Biochemist: The target is a gp53-like domain-containing protein from Bacteroides: MIHSFSYCLYKISSLGTTYAKSDFSNVGTKSLGQNGYYKFPDGLLIQWGKKTSGTYSGTIYFPSSFYDTNYSLHLTCNNGNTGNDSSWIANYTSVSSSSFGYNNKYQQAANAGSNTASFYWFAIGRWK

The starting antibody Fv, numbered sequentially along each chain, is: VH: EVKLLESGPGLVAPSESLSITCTISGFPLKYNDISWIRQPPGKGLEWLGVILASGNTDFNSLFKSRLSITRDNSKSQVFLEMDSLQTDDTAMYYCAKIYSGLSMDYWGQGTSVTVSS VL: EIVMTQSPKFMSTSIGDRVNITCKATQNVDNYVTWYQQKPGQSPQALIFLADRRSTGVPARFTGSGSGTDFTLTINNVKSEDLADYFCLQGDDLPNTFGSGTKLEIK

This is the structural model for those sequences.
């Protein structure tokens, strides 16, 4: 009786380590802020953030490092100019497992230069 | 497993230069950014600078005029150079792997540097 | 330069107690605060990243909280192996800046 009850309690207590809970609270490691990440148990890492304005180049450090540089990185620049046929682009310039370099550029007709617009970024790869 | 190991001179005379080598294993240095930090005896931690995988560096302004950080990816080594040492440069010197924002997950064991006449 | 003001500087506590260590930043650092443990004669070990994310292998009795400028490391059910110095670090902007540290003693 007591032996069987203890075995049942052991089995019940281990469910949270074997199966995902309905709210995913035990799935992976995560931080879901504006500069956040989600590390899945199988090795998938998704990260995102926002660079506020003020610089036209610099370095963004990931909330959590990737395993290597074989991740996919995407930047979208805030283009506040709606009437002048301009393109504002955030570009990556270099990558590491823990960071990427960027610069912000614009093109308007024959003119090109740098801008300090904010941008969103997103990266997907592996943490192991 | 991930390891960082600092190797330095131990004792340095005032006004001379310091060279410390950080030797890395368990991860590919060429993809990674490395910070240098020191800890004077009985005091808190003091950030010195960072070297990115690209080779770009950034330094604490307090030390910028006398610091240099370089890397050799083929040897898995990062090098710290500091000029014009004084007795208040006595500290434990660490290299560390950047992991989350500008924060480090793995630190070397440190190398003690004493500046004394 | 972001200053991290850490308190207390020293704390003496008993096994089983709950301990709170605080860091205050002079400007918003979002959640980019890391807590380190440094046992005597050792290099720092990461406890908490991003204000509240435990590093691999860190016991659940270590928890972190806060965002913006006010951050807390909580040690529940203090054990004898928790004798160490504890530091916060802001990892939001260069230069990296550390709190002045808290020495935790077990009486």
């Amino acid at each position: 009786m007591i032996h069987s009850f203890s075995y049942c309690l052991y089995k019940i207590s281990s469910l949270g380590t074997t199966y995902a809970k309905s709210d995913f609270s035990n799935v992976g490691t995560k931080s879901l802020g504006q500069n956040g990440y989600y590390k899945f148990p199988d090795g998938l890492l998704i990260q995102w953030g926002k660079k506020t304005s003020g610089t036209y180049s610099g370095t963004i450090y990931f909330p959590s490092s990737f395993y290597d540089t074989n991740y996919s990185l995407h930047l979208t620049c805030n283009n506040g100019n709606t009437g002048n046929d301009s393109s504002w682009i955030a570009n990556y310039t270099s990558v590491s497992s823990s960071s990427f370099g960027y610069n912000n550029k614009y093109q308007q007709a024959a003119n090109a230069g740098s801008n300090t617009a904010s941008f969103y970024w997103f990266a997907i790869g592996r943490w192991k | 497993e991930v390891k960082l190991l600092e190797s330095g001179p131990g004792l340095v005379a005032p006004s001379e230069s310091l060279s410390i080598t950080c030797t890395i294993s368990g991860f590919p240095l060429k993809y990674n950014d490395i910070s240098w930090i020191r800890q004077p005896p009985g005091k808190g931690l003091e950030w010195l600078g960072v070297i990115l995988a690209s080779g770009n560096t950034d330094f604490n302004s307090l030390f910028k005029s006398r610091l240099s950080i370089t890397r050799d990816n083929s040897k898995s080594q990062v090098f710290l150079e500091m000029d014009s040492l004084q007795t208040d440069d006595t500290a434990m010197y660490y290299c560390a792997k950047i992991y989350s924002g500008l924060s480090m997950d793995y630190w070397g064991q440190g190398t003690s540097v004493t500046v004394s006449s | 330069e972001i200053v991290m003001t850490q308190s207390p500087k020293f704390m003496s506590t008993s096994i089983g107690d709950r301990v709170n260590i605080t860091c205050k930043a002079t400007q918003n650092v979002d959640n980019y605060v890391t807590w380190y443990q440094q046992k005597p004669g050792q290099s720092p070990q990461a406890l908490i990243f991003l204000a509240d994310r435990r590093s691999t292998g860190v016991p659940a009795r270590f928890t972190g909280s806060g965002s913006g400028t006010d951050f807390t490391l909580t040690i529940n059910n203090v054990k004898s192996e928790d004798l160490a110095d504890y530091f916060c670090l802001q990892g939001d902007d260069l230069p990296n800046t550390f709190g002045s540290g808290t020495k935790l003693e077990i009486k």

How does it sit?

Structural biologist: All structures and outcomes here are computed, not measured. Heavy-chain Tyr31, Asn32 and Asp33 hydrogen-bond along target Ser96 to Ser99. Heavy-chain Leu52, Ile98 and Leu102 gather around target Tyr61, while Tyr99 to Gly101 follow the target's Phe62 to Ser65 loop. Light-chain Tyr32 and Leu50 flank target Pro63.

Biochemist: What do heavy-chain L102F and light-chain Y32R do?

Structural biologist: Leu102 rests on target Tyr61, and Tyr32 against target Asn35 and Pro63. Predicted binding is much weaker, with no reliable pose. Crowding at Tyr61 or a charge beside Pro63 could be responsible.

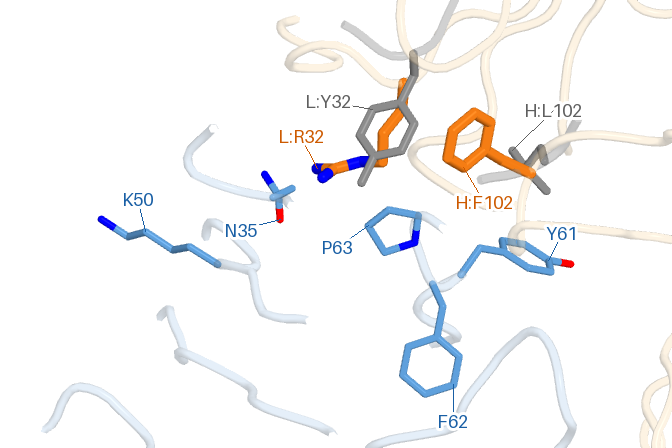
Light-chain Y32R and heavy-chain L102F near target Asn35, Tyr61 and Pro63, with old side chains gray, new ones orange and target residues blue. These views use one predicted model apiece and draw its polar contacts as dashes; the description keeps to bonds found in a majority of the models.

Biochemist: And light-chain Y32R with D30G, plus heavy-chain N32V and S100D?

Structural biologist: Besides Tyr32's contacts, light-chain Asp30 grazes target Asn35, while heavy-chain Asn32 and Ser100 hydrogen-bond to target Ser97 and the Pro63 backbone, respectively. This mutant ranks far lower and finds no dependable placement, so its cause stays unclear.

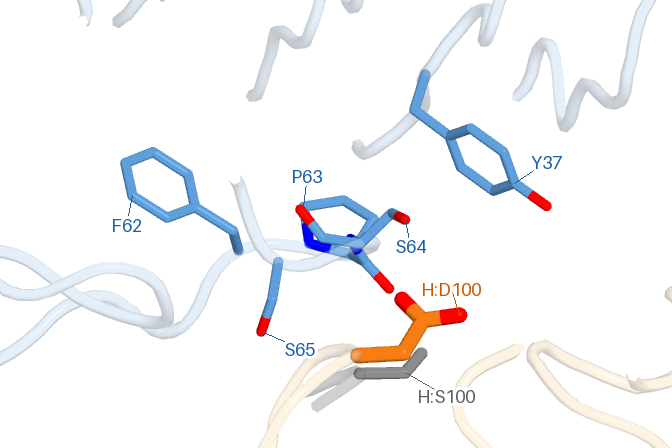
Heavy-chain S100D, laid onto the earlier design's pose, near target Pro63, Ser64 and Ser65.

Biochemist: What about heavy-chain S54H with light-chain Y32H?

Structural biologist: Ser54 only brushes target Ser94, and Tyr32 lies against Asn35 and Pro63. The pair is computed to be strongly unfavorable, again without a trustworthy pose. Histidine may be too polar beside the proline, though S54H could also contribute.

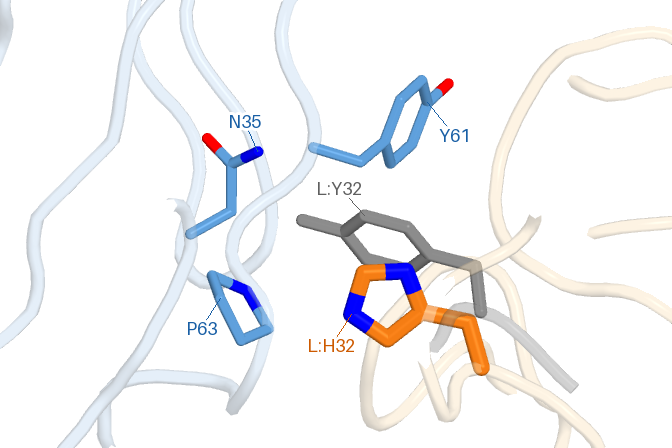
Light-chain Y32H near target Asn35, Tyr61 and Pro63.

Biochemist: And light-chain Y32F with L94D?

Structural biologist: Tyr32 has those same partners, and Leu94 has no consistent one. Predicted binding is stronger, making this the working design. Phe32 still meets target Asn35, and Asp94 has no stable contact, so the contacts don't explain the gain.

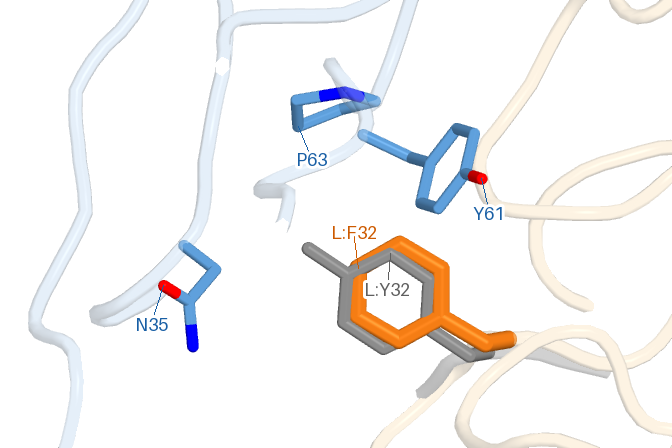
Light-chain Y32F near target Asn35, Tyr61 and Pro63.

Biochemist: From there, what about heavy-chain L52W, S54T and Y99L with light-chain R53Q?

Structural biologist: Leu52 covers target Thr59 and Tyr61, and Tyr99 hydrogen-bonds to target Lys39 and Ser65. Ser54 skims target Ser94, as Arg53 does Thr29, Lys30 and Tyr37. The mutant ranks far lower, with no credible pose. Tryptophan might be too large, but nothing isolates it.

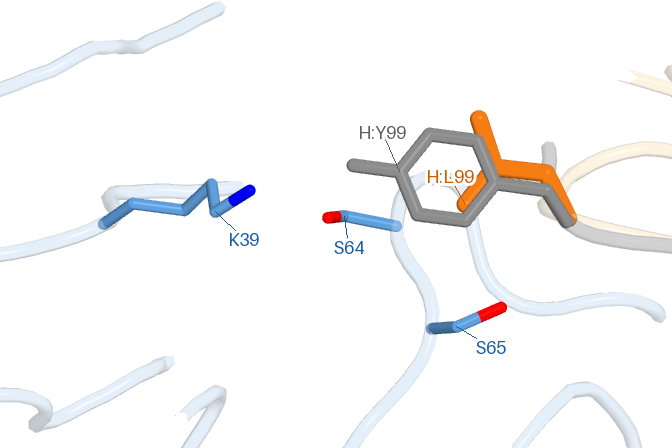
Heavy-chain Y99L near target Lys39, Ser64 and Ser65.

Biochemist: How do heavy-chain N32R and G101I fare?

Structural biologist: Asn32 hydrogen-bonds to target Ser97, and Gly101 pairs backbones with target Phe62. Predicted binding is weaker. Both bonds survive, Arg32 reaches the target's Tyr67 backbone, and Ile101 meets Tyr61, but light-chain Asn31 loses its bond to target Ser31. The added bulk may shift the fit.

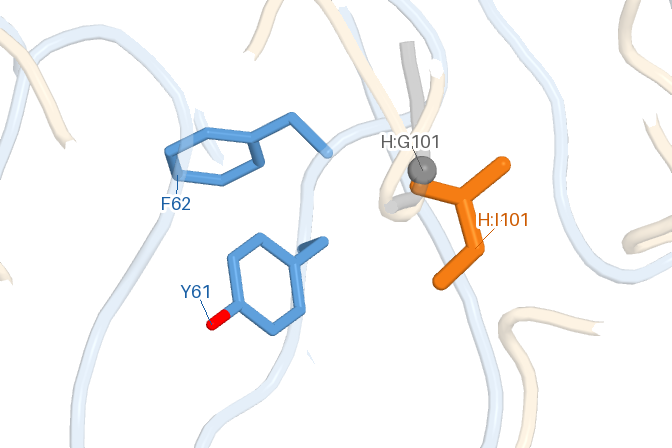
Heavy-chain G101I near target Tyr61 and Phe62.

Biochemist: And heavy-chain G101V with light-chain N31L?

Structural biologist: Gly101 holds the target's Phe62 backbone, and Asn31 bonds to target Ser31. This is computed to be very unfavorable, and no convincing pose emerges. Leucine cannot make that side-chain bond, and valine, branched like isoleucine, may sit poorly where the backbones meet.

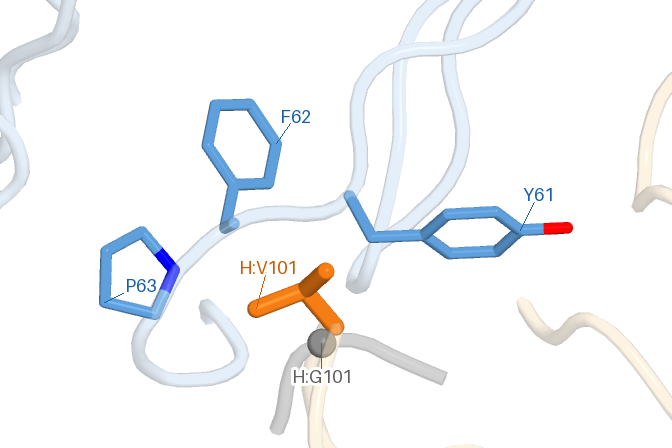
Heavy-chain G101V near target Tyr61, Phe62 and Pro63.

Biochemist: What follows from heavy-chain Y99G with light-chain R53K, D93E and D94L?

Structural biologist: Tyr99 engages target Lys39 and Ser65, Arg53 grazes the region around target Lys30, and neither aspartate has a steady partner. The mutant ranks much lower. Gly99, Glu93 and Leu94 make only glancing contacts, and Lys53 meets target Ser31. Heavy-chain Leu52 leaves target Thr59 and Tyr61, which may matter, though no single substitution can be blamed.

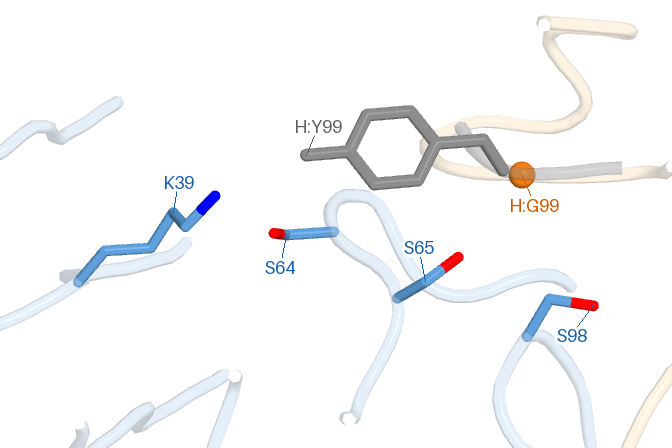
Heavy-chain Y99G near target Lys39, Ser65 and Ser98.

Biochemist: And heavy-chain Y31Q, Y99R, S100A and L102M?

Structural biologist: Tyr31 contacts target Asp68, Thr69 and Ser97. Tyr99 bonds to Lys39 and Ser65, Ser100 bonds to the Pro63 backbone, and Leu102 leans on Tyr61. Predicted binding is far weaker, with no reliable pose. Losing serine's hydroxyl or placing arginine near target Lys39 could be costly.

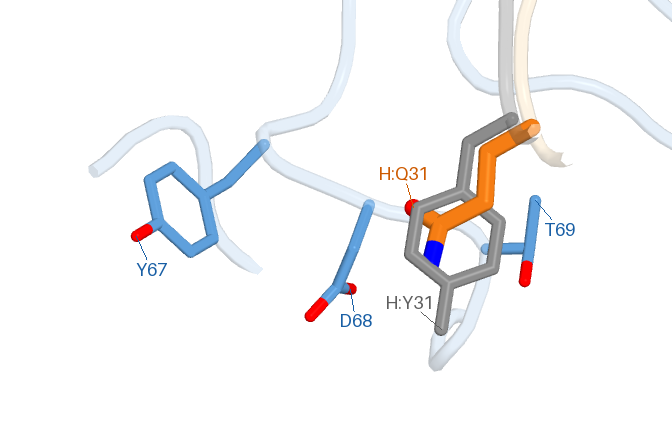
Heavy-chain Y31Q near target Tyr67, Asp68 and Thr69.

Biochemist: What about heavy-chain Y31D, L52F and L102G with light-chain D92Y?

Structural biologist: Tyr31 lies on target Asp68 and Thr69 while bonding to Ser97. Leu52 contacts Thr59 and Tyr61, Leu102 contacts Tyr61, and Asp92 has no regular partner. The mutant ranks higher and becomes the working design.

Asp31 keeps the Ser97 bonds, which use its backbone. Phe52 covers Thr59 and Tyr61, Gly102 largely withdraws, and Tyr92 hydrogen-bonds to target Lys51 and Thr52. Heavy-chain Ile98 and Ser100 gain bonds to target Ser98 and Ser65, while Tyr99 loses its bonds to Lys39 and the Ser65 backbone. Removing Leu102's bulk may let the loop resettle, but the credit is shared.

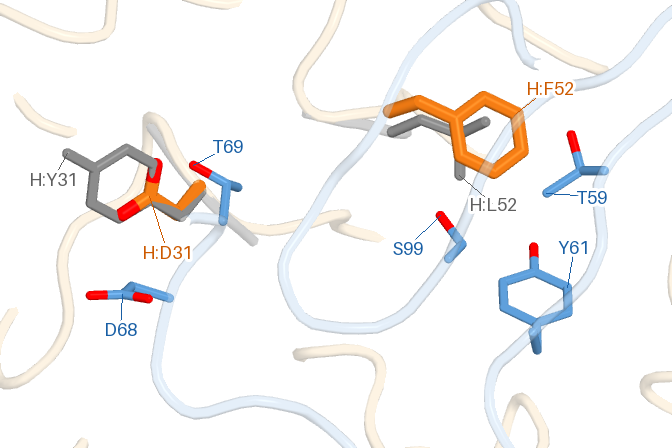
Heavy-chain Y31D and L52F near target Thr59, Tyr61, Asp68 and Thr69.

Biochemist: On that background, what do heavy-chain Y99G and light-chain V29I and D93E do?

Structural biologist: Tyr99 now just rests on target Ser65, Val29 has no lasting contact, and Asp93 forms a salt bridge with target Lys51. The combination is computed to be favorable and is carried forward. Gly99 and Glu93 only brush the target, Ile29 stays clear, and the salt bridge goes. Heavy-chain Gly101, however, gains a backbone bond to target Pro63.

Y99G and D93E also appeared in a much weaker predicted binder, so context matters. Perhaps tyrosine is easier to spare once its Lys39 bond is gone.

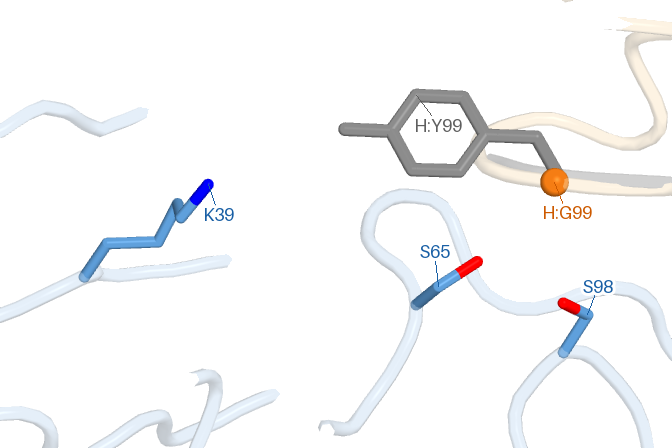
Heavy-chain Y99G near target Lys39, Ser65 and Ser98.

Biochemist: And heavy-chain S54G and S100F with light-chain F32Y and G91K?

Structural biologist: Ser100 touches target Ser64 and hydrogen-bonds to Ser65, and Phe32 contacts Asn35, Tyr61 and Pro63. Ser54 and Gly91 skim target Ser94 and Tyr61, respectively. Predicted binding is much weaker. Phe100 lies against Pro63 and Ser64 without the Ser65 bonds, a plausible cost. Gly54 loses contact, Lys91 presses on Tyr61, and Tyr32 trades Pro63 for a bond to Tyr61's backbone.

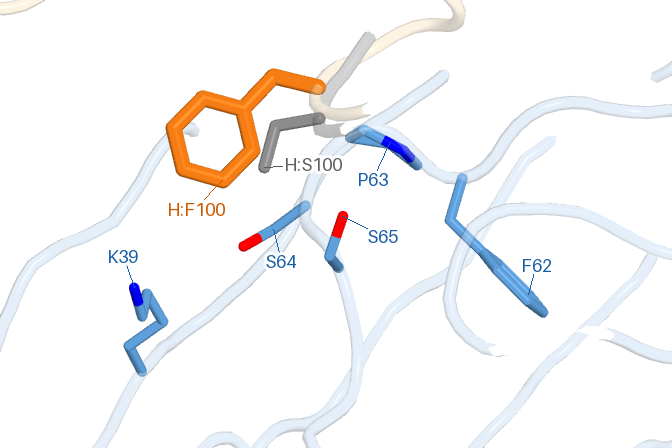
Heavy-chain S100F near target Pro63, Ser64 and Ser65.

Biochemist: How about heavy-chain D33T, V50S and S100N with light-chain D30Y?

Structural biologist: Asp33 hydrogen-bonds to target Ser96 and Ser99, Ser100 to Ser65, and Asp30 to Asn35, while Val50 grazes Tyr61. This ranks far lower. Thr33 keeps only Ser96, Asn100 retains part of the Ser65 bonding, Ser50 loses contact, and Tyr30 lies against target Gln34 instead. Light-chain Phe32 and Asp94 also leave Tyr61. The thinner hydrogen-bond network probably contributes.

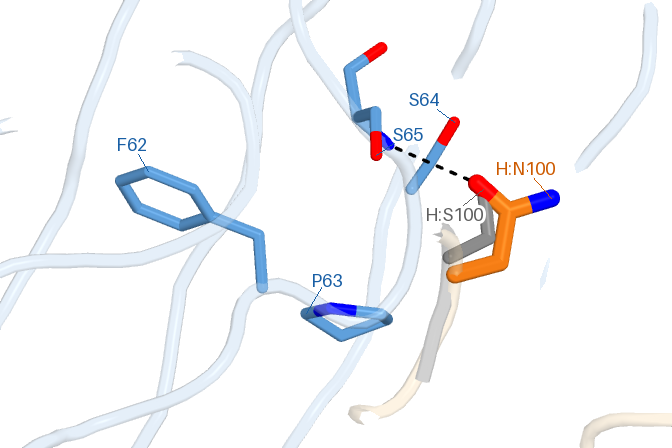
Heavy-chain S100N near target Pro63, Ser64 and Ser65.

Biochemist: And light-chain F32Y with N96S?

Structural biologist: Phe32 sits against target Asn35, Tyr61 and Pro63, and Asn96 lightly touches Tyr61. Predicted binding is essentially unchanged, so the working design stays. Ser96 has no steady partner, and Tyr32 again exchanges Pro63 for Tyr61's backbone. Either ring seems acceptable, suggesting that F32Y was not the main problem when it accompanied S100F.

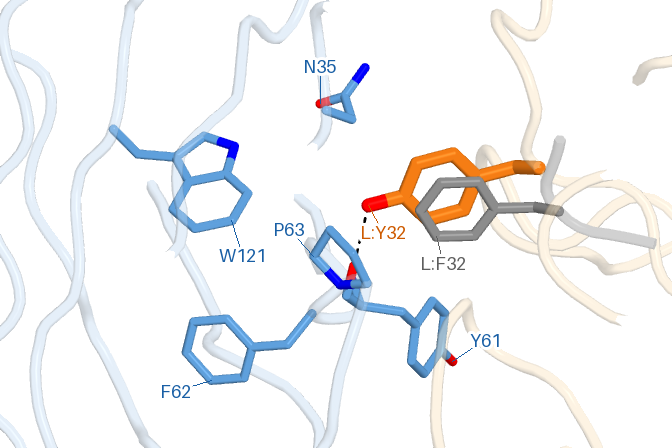
Light-chain F32Y near target Asn35, Tyr61 and Pro63.

Biochemist: Which design is best overall?

Structural biologist: The one with heavy-chain Y31D, L52F, Y99G and L102G, and light-chain V29I, Y32F, D92Y, D93E and L94D. It ranks far higher than the start and has a confidently predicted interface: VH: EVKLLESGPGLVAPSESLSITCTISGFPLKDNDISWIRQPPGKGLEWLGVIFASGNTDFNSLFKSRLSITRDNSKSQVFLEMDSLQTDDTAMYYCAKIGSGGSMDYWGQGTSVTVSS VL: EIVMTQSPKFMSTSIGDRVNITCKATQNIDNFVTWYQQKPGQSPQALIFLADRRSTGVPARFTGSGSGTDFTLTINNVKSEDLADYFCLQGYEDPNTFGSGTKLEIK

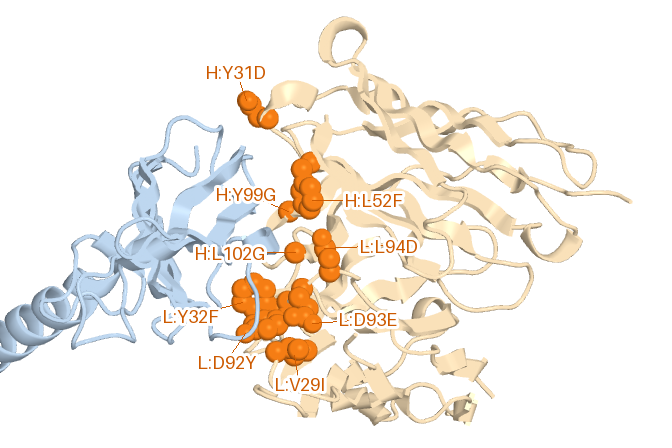
The final complex, with the target pale blue, the binder pale orange and side chains that differ from the start as orange spheres.

Biochemist: What does this target want from a binder?

Structural biologist: The predictions favor hydrophobic cover for target Tyr61 and Pro63, from heavy-chain Phe52 and Ile98 and light-chain Phe32 and Leu50, with light-chain Asp94 also hydrogen-bonding to Tyr61. Along target Phe62 to Ser65, they favor small residues that let backbones meet, especially heavy-chain Ser100 and Gly101, with glycine at 99 and 102 in the right context.

The polar edges suit hydrogen-bonding partners: heavy-chain Asp33 for target Ser96 and Ser99, the backbone of heavy-chain 31 for Ser97, and light-chain Asp30 and Arg53 for Asn35 and the Lys30 backbone.

They argue against replacing heavy-chain Ser100, branching at heavy-chain 101, and arginine or histidine at light-chain 32. Every substitution came with others, so these remain inferences.